Target, a blue (type 1) copper domain-containing protein from Pseudomonadota: MNRIIPLVILVLFSTNGFSAASHSQLEHDFGKPGDADKVSRIIKLTQVDNMFLPAEVTVTEGETVRFVVKNGGNHKHEMLISSMAELKKAANMRRMYPDKEHTEAYLLQLEPGEQKELVWQFSTAGTVDFACPLPGHFKKMRGKIIVEKK

Starting design, a 92-residue minibinder: SEEELEEKMERVLEAAYDDIKGDPDFTEDELLELAAKGMLAAIYAKKGELSDPEKIDEYASEEELREMVERLRKKYRRVKRRKRREEAEEEQ

A model of the two together, with the target as the first chain:
């Protein structure tokens, strides 16, 4: 029985700090990496082959959320948080360049059985999309984050 | 080579068909434009002119994009016919 959280979870503190990362890499229309000390909510998501459970979650504008995501399926899955337009681009990149490395702060990549976390602060009310953009997964493996006004 | 490019086009369009079949939110035109940018990025990378495929818009002209989209559209029509035929046979 594996009770050890994968080493990748510790990567939350290994990003380049504030001095090395470009502003565009750290801040997006849908928000930015959150301060772990300001997390107000923990949202658990489960991946199966090929969907998220739940596929819709609600957060509050300005809120810092910790997503805890477990891959309960038998295939590698991703969770990429973005706009639908950017998710379509990401799916295209996975089709075009299946071996390309991806390191976006708003991306989780999970092997079967893995659990990983993403801390994110949502800055603008509206709808934020998420998906697994892997080839053959993208059509059915999507969800929405509803960001409600304060 | 040109043969490698044609094979890549075919593989990418087959995978794209599976991603958008029956998806009301993903138009064929969007799919072809994204695929065309990906193909142009591969071409520029092979020439040593592009290292990050996400920057393709800084290199490819609107005319190059249009020509690649039309090239892919013709190939995609054939891919769609083949995939639909295969699906019809599987339902029997």
């Amino acid at each position: 029985m594996n009770r050890i959280i994968p080493l990748v979870i510790l990567v939350l503190f290994s990003t380049n700090g504030f001095s090395a990362a470009s502003h565009s890499q750290l801040e997006h229309d849908f928000g930015k990496p959150g301060d772990a000390d300001k997390v107000s909510r923990i949202i658990k998501l489960t991946q199966v082959d090929n969907m998220f459970l739940p596929a819709e979650v609600t957060v509050t504008e300005g809120e810092t959320v910790r997503f805890v995501v477990k891959n309960g399926g038998n295939h590698k899955h991703e969770m990429l948080i973005s706009s639908m337009a950017e998710l379509k681009k990401a799916a295209n990149m996975r089709r075009m360049y299946p071996d390309k490395e991806h390191t976006e702060a708003y991306l989780l990549q999970l092997e079967p059985g893995e659990q990983k976390e993403l801390v994110w602060q949502f800055s603008t009310a509206g709808t934020v999309d998420f998906a697994c953009p892997l080839p053959g997964h993208f059509k059915k493996m999507r969800g929405k984050i509803i960001v409600e006004k304060k | 080579s040109e043969e490698e490019l044609e094979e890549k086009m075919e593989r990418v369009l087959e995978a794209a068909y599976d991603d958008i079949k029956g998806d009301p939110d993903f138009t064929e035109d969007e799919l072809l434009e994204l695929a065309a940018k990906g193909m142009l990025a591969a071409i520029y990378a092979k020439k040593g002119e592009l290292s990050d495929p996400e920057k393709i818009d800084e290199y490819a002209s609107e005319e190059e994009l249009r020509e690649m989209v039309e090239r892919l559209r013709k190939k995609y029509r054939r891919v769609k016919r083949r995939k639909r035929r295969e699906e019809a046979e599987e339902e029997q």

The site on the target comprised helical residues M84, K88, K89, N92, M93, R95, M96, F138 and K139, loop residues Y97, P135 and G136, and the strand residue R142. The binder faced it with its first two helices and neighbouring loops. All structures and binding outcomes here came from computation, not experiment. Each candidate carried replacements in the binder and was compared with the parent, the best design up to that point.

The complex bearing D18->N, in the first helix, was predicted to be about as tight as the parent's. Acid and amide alike only grazed the target's K139, so the charge seemed to matter little. The parent was kept.

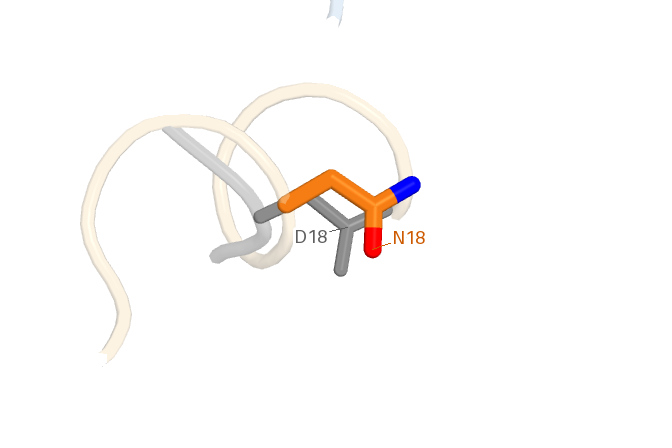
D18->N, with no target residue near enough to draw; close-ups show old side chains gray, new ones orange and target residues blue. Each close-up shows one of several predicted models, with close polar atoms joined by dashes; a bond that most other predictions lack is treated as absent in the text.

With L34->E + G38->S in the second helix, affinity was expected to fall steeply. L34 had lain against the target's K88, K89 and N92, and the backbones of L34 and G38 had hydrogen-bonded to its N92 and Y97. The candidate could not be placed reliably on the target. Lost hydrophobic packing or crowding at the glycine might have been responsible.

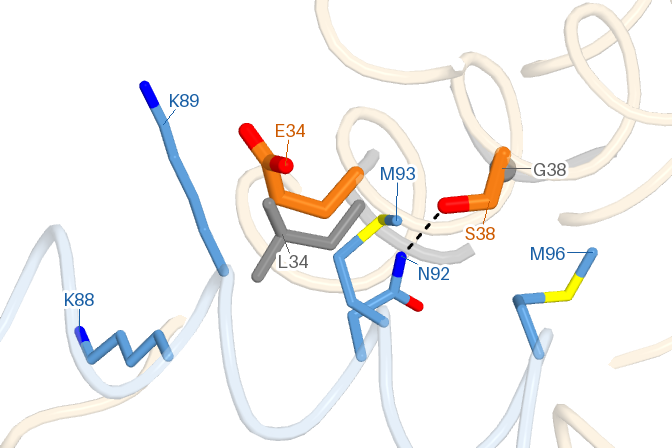
L34->E + G38->S beside target K88, K89, N92, M93 and M96.

Computed affinity after F26->Y, in the loop between the helices, stood level with the parent's. Both rings rested on the target's K88 and F138, and the hydroxyl added no evident contact. Phenylalanine stayed.

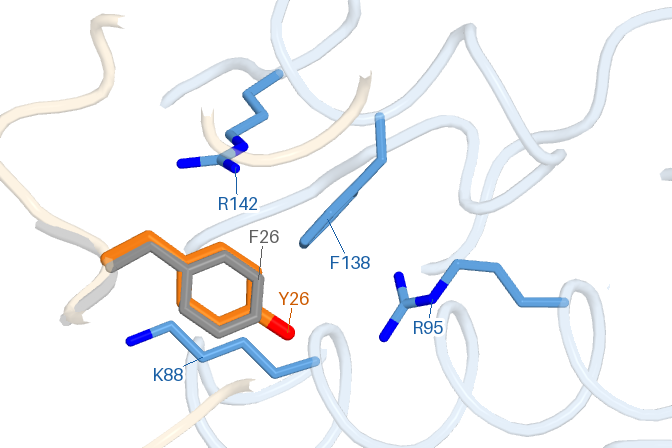
F26->Y with target K88, R95, F138 and R142.

Against the target, the D19->N variant performed far worse than the parent in prediction. From the first helix, D19 had formed a salt bridge with the target's R95 and a hydrogen bond to its G136 backbone. Asparagine preserved the size but yielded no trustworthy complex, suggesting that the negative charge was needed.

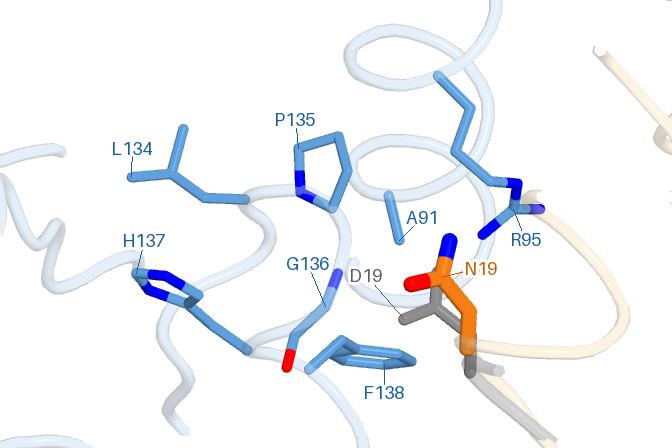
D19->N laid onto the parent's pose, near target R95, P135, G136 and F138.

The complex bearing D19->Y was predicted to be much looser, with no dependable binding geometry. A bulky, neutral ring could not reproduce the salt bridge to the target's R95, which again pointed to the carboxylate.

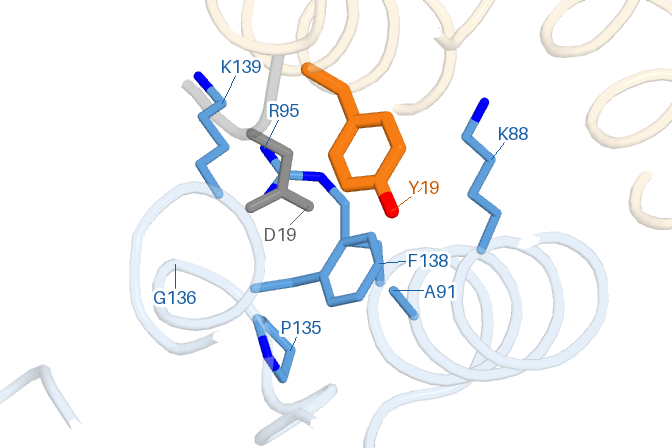
D19->Y near target R95, P135, G136 and F138.

When the binder carried D19->L + A41->K, its predicted affinity dropped sharply and its placement became uncertain. Leucine could neither pair with the target's R95 nor hydrogen-bond to G136. Losing the acid was probably enough, so little was learned about A41, a second-helix residue that had only brushed the target's Y97.

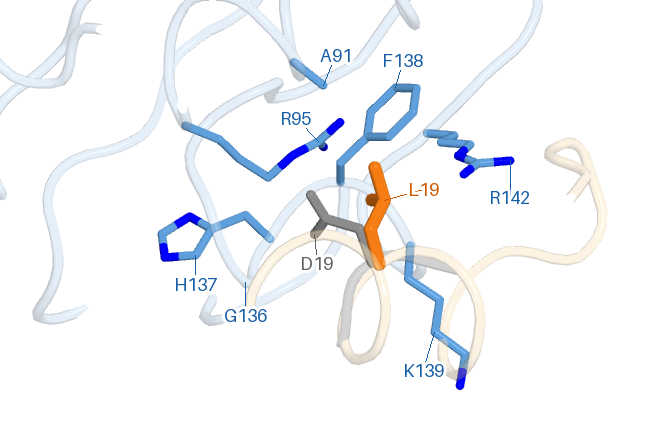
D19->L laid onto the parent's pose, near target R95, G136 and F138.

Modelled affinity after L34->R stood far below the parent's, and no convincing complex emerged. Leucine had packed against the target's K88 and K89, whose side chains are hydrocarbon up to their charged tips. Arginine might have been repelled, but glutamate had also fared badly there alongside G38->S, making lost nonpolar fit the more general inference.

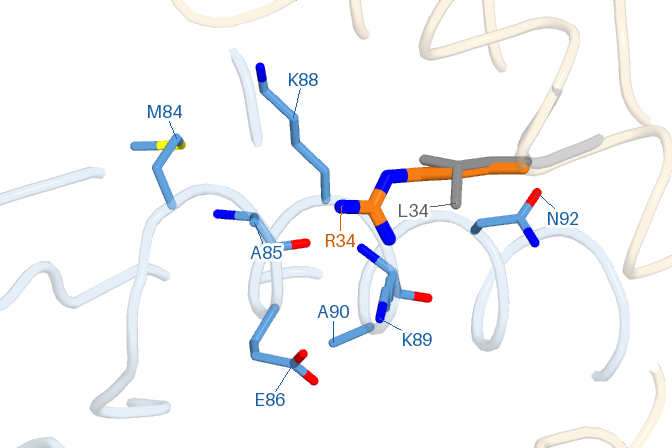
L34->R laid onto the parent's pose, near target K88, K89 and N92.

The D25->E variant, altered in the connecting loop, was predicted to perform better than the parent. The residue kept its backbone hydrogen bond to the target's K88 and now also leaned on M84 and R142, while binder D23 gained packing against the target's K139. One extra methylene apparently supplied reach without sacrificing charge. This candidate became the parent.

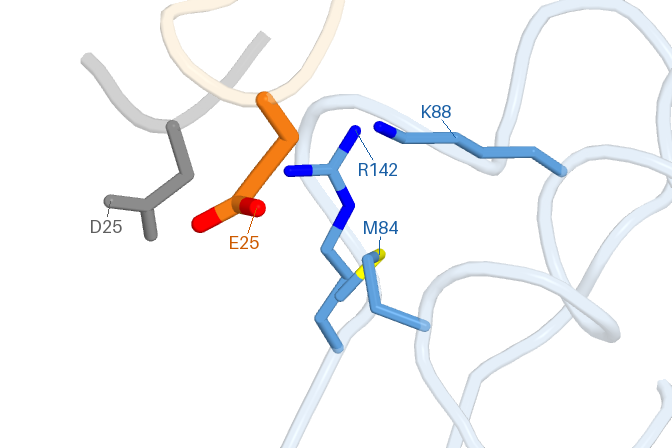
D25->E with target M84, K88 and R142.

The complex bearing A15->I + D19->S was predicted to be far looser and had no reliable arrangement. In the first helix, A15 had sat against the target's R95, while D19 had engaged R95, P135 and G136. Serine removed the salt bridge, obscuring any effect of the larger isoleucine.

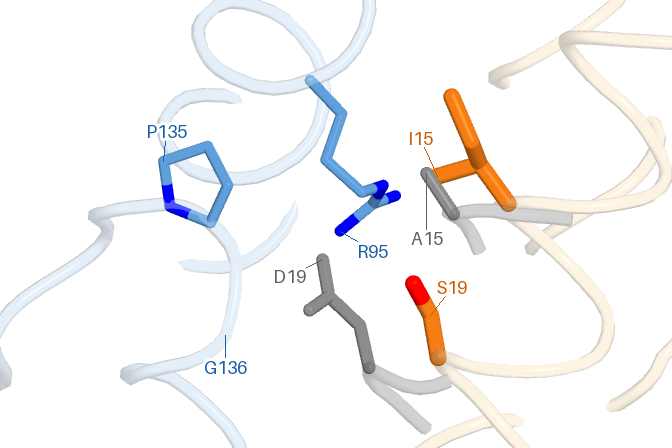
A15->I + D19->S with target R95, P135 and G136.

With E58->L, affinity was expected to hold steady. Neither side chain at this loop position made lasting contact with the target, which plausibly explained the indifference. The replacement was not retained.

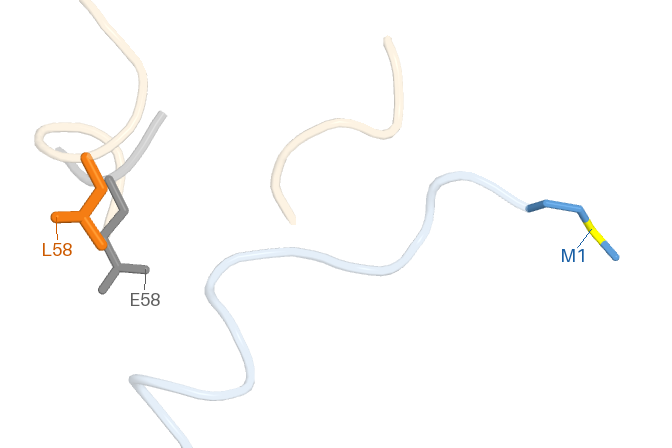
E58->L with target M1.

Predicted affinity after E30->M stood well below the parent's, a large loss that left the binder without a credible position. E30, in the second helix, had formed a salt bridge with the target's K88. Methionine offered length and flexibility but no charge, so the ion pair appeared to be what counted.

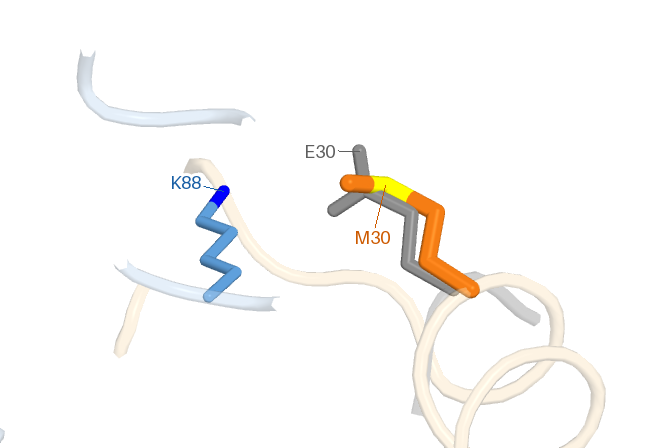
E30->M with target K88.

The E25->D + L50->S variant performed worse than the parent in the calculations. Aspartate kept the backbone bond to the target's K88 and formed a salt bridge with R142, but gave up the packing on M84 and R142. Loop position 50 had no persistent target contact either way. Binder E54 also came to rest on the target's K89, near the like-charged E86. The loss agreed with the earlier preference for glutamate, although L50->S could have contributed.

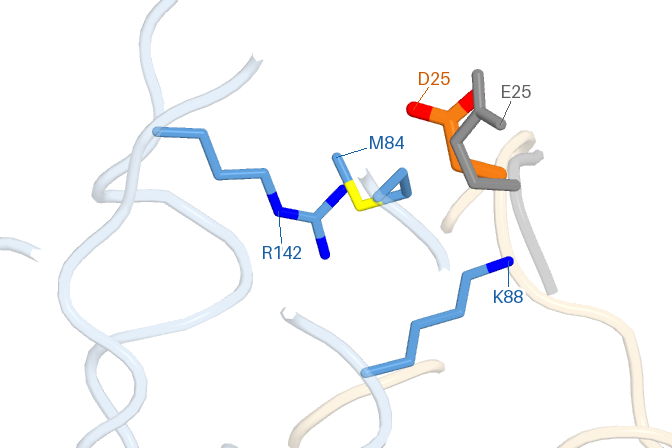
E25->D with target M84, K88 and R142, the parent laid onto the new pose.

The complex bearing D18->N + F26->W was predicted to be tighter than the parent's. Position 18, without a steady contact in this parent, gained a hydrogen bond from its backbone to the target's K139. Tryptophan lay on the target's K88 and F138 as phenylalanine had, presumably covering more surface. D18->N alone had been neutral in the starting design, which hinted at the indole, but F26->W was never tested alone. Both were carried forward.

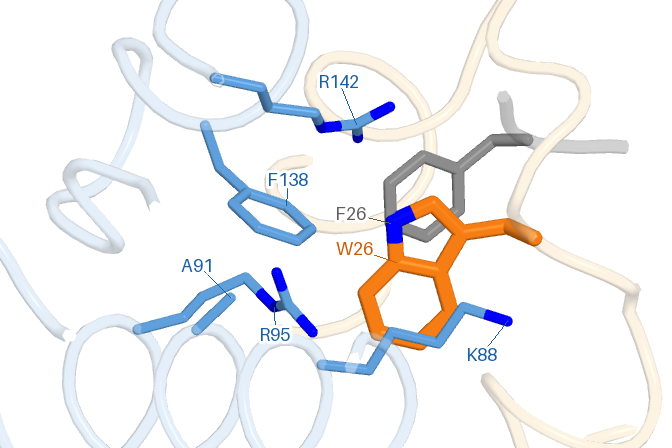
F26->W with target K88, A91, R95, F138 and R142.

When the binder carried E30->R + E58->A, its computed affinity fell heavily, and no well-defined complex remained. Arginine put a positive charge where glutamate had packed and paired with the target's K88. Since position 58 lay out of contact and had tolerated leucine, the charge reversal was the likelier cause.

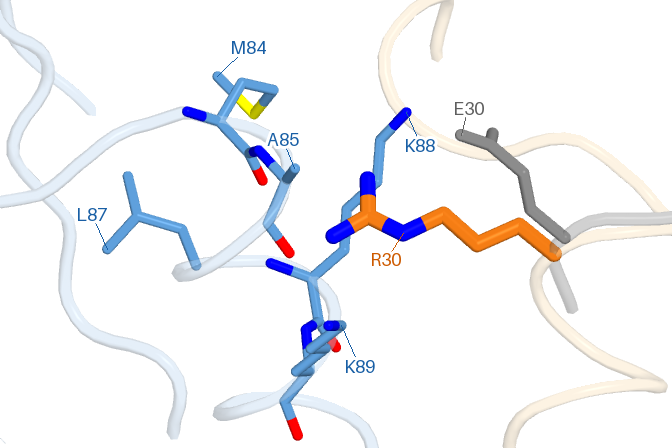
E30->R laid onto the parent's pose, near target M84, K88 and K89.

Affinity after D19->S + L34->Y was predicted to stand far below the parent's, again without a dependable placement. The candidate gave up both the acid facing the target's R95 and the leucine against its K88, K89 and N92. Tyrosine's own effect could not be separated from that of the serine.

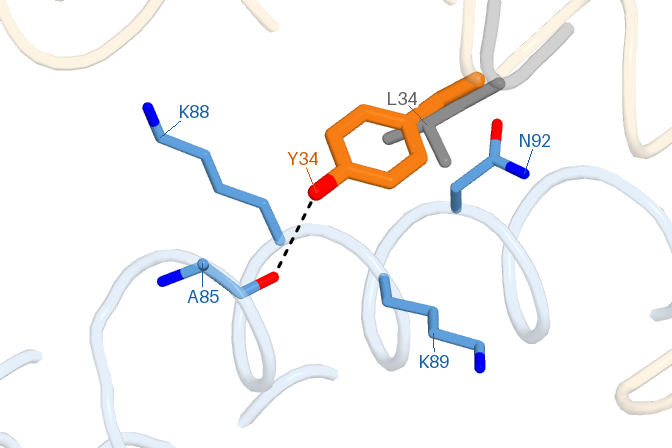
L34->Y with target A85, K88, K89 and N92.

The A16->G + A42->Y variant was predicted to outperform the parent. In the first helix, glycine largely withdrew from the target's R95, on which alanine had packed. In the second, Y42 packed against the target's Y97, replacing a hydrogen bond from the A42 backbone. Binder K8 gained packing on the target's M96, while binder G38 lost its bond to Y97, and binder P53 and E54 lost contact with the target's K100 and M93, respectively. The aromatic pairing might have outweighed these losses, but neither replacement was isolated. This candidate became the parent.

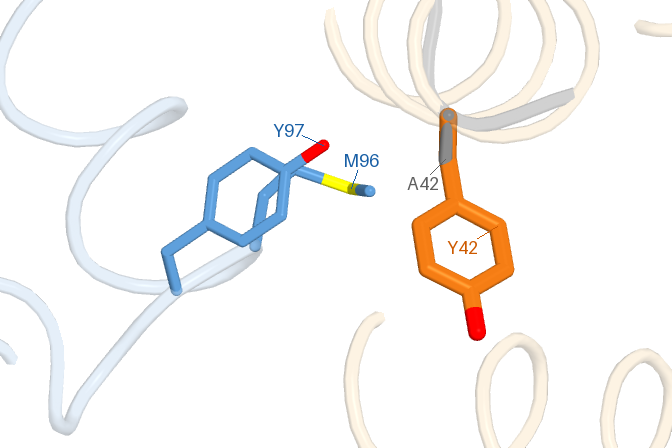
A42->Y with target M96 and Y97, the parent laid onto the new pose.

The complex bearing A15->L + E30->K was predicted to be much looser. Leucine kept alanine's contact with the target's R95 and reached P135, but K30 scarcely met the target's K88, and binder N18 lost its backbone bond to K139. As with methionine and arginine at position 30, the missing salt bridge was the probable cause.

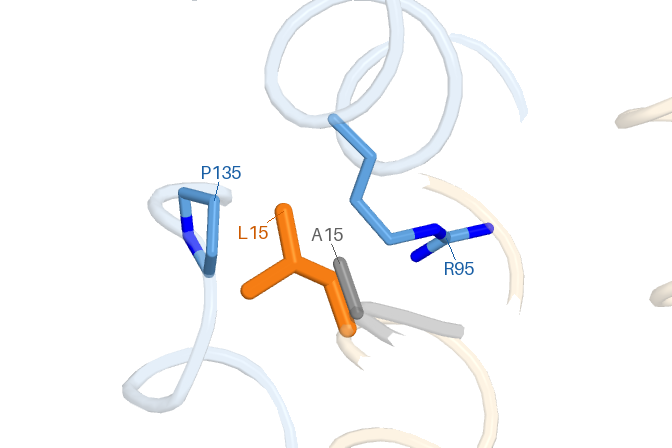
A15->L with target R95 and P135.

The best design overall carried A16->G + D18->N + D25->E + F26->W + A42->Y. It was predicted to bind far better than the start, through a confidently modelled interface.

Its sequence was: SEEELEEKMERVLEAGYNDIKGDPEWTEDELLELAAKGMLAYIYAKKGELSDPEKIDEYASEEELREMVERLRKKYRRVKRRKRREEAEEEQ

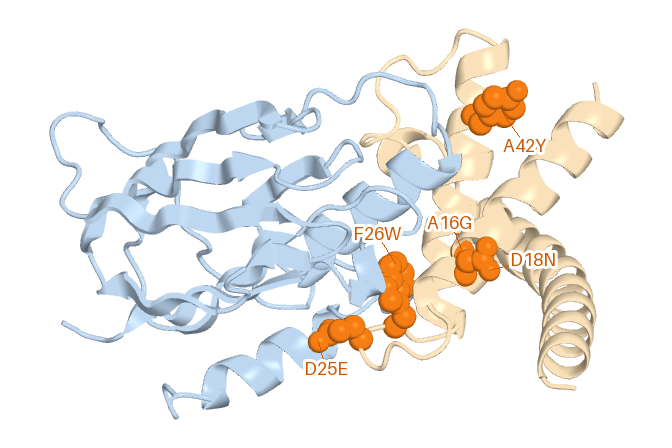
The final complex, target pale blue and binder pale orange, with side chains that differ from the start as orange spheres.

The predictions favored a binder that met this basic surface with acids in specific places: aspartate at 19 for the target's R95 and G136, and glutamate at 30 for its K88. They favored leucine at 34 against the target's K88, K89 and N92, and glutamate over aspartate at 25, reaching its M84 and R142. Binder D23 paired with the target's R142, and binder K8, V12 and M39 covered its M96 throughout to the final design, though none was varied. Tryptophan at 26, on the target's K88 and F138, and tyrosine at 42, on its Y97, were favored only together with N18 and G16, respectively. The changes to avoid, by prediction, were removing the acid at 19, neutralizing or reversing the charge at 30, and putting a charged residue at 34.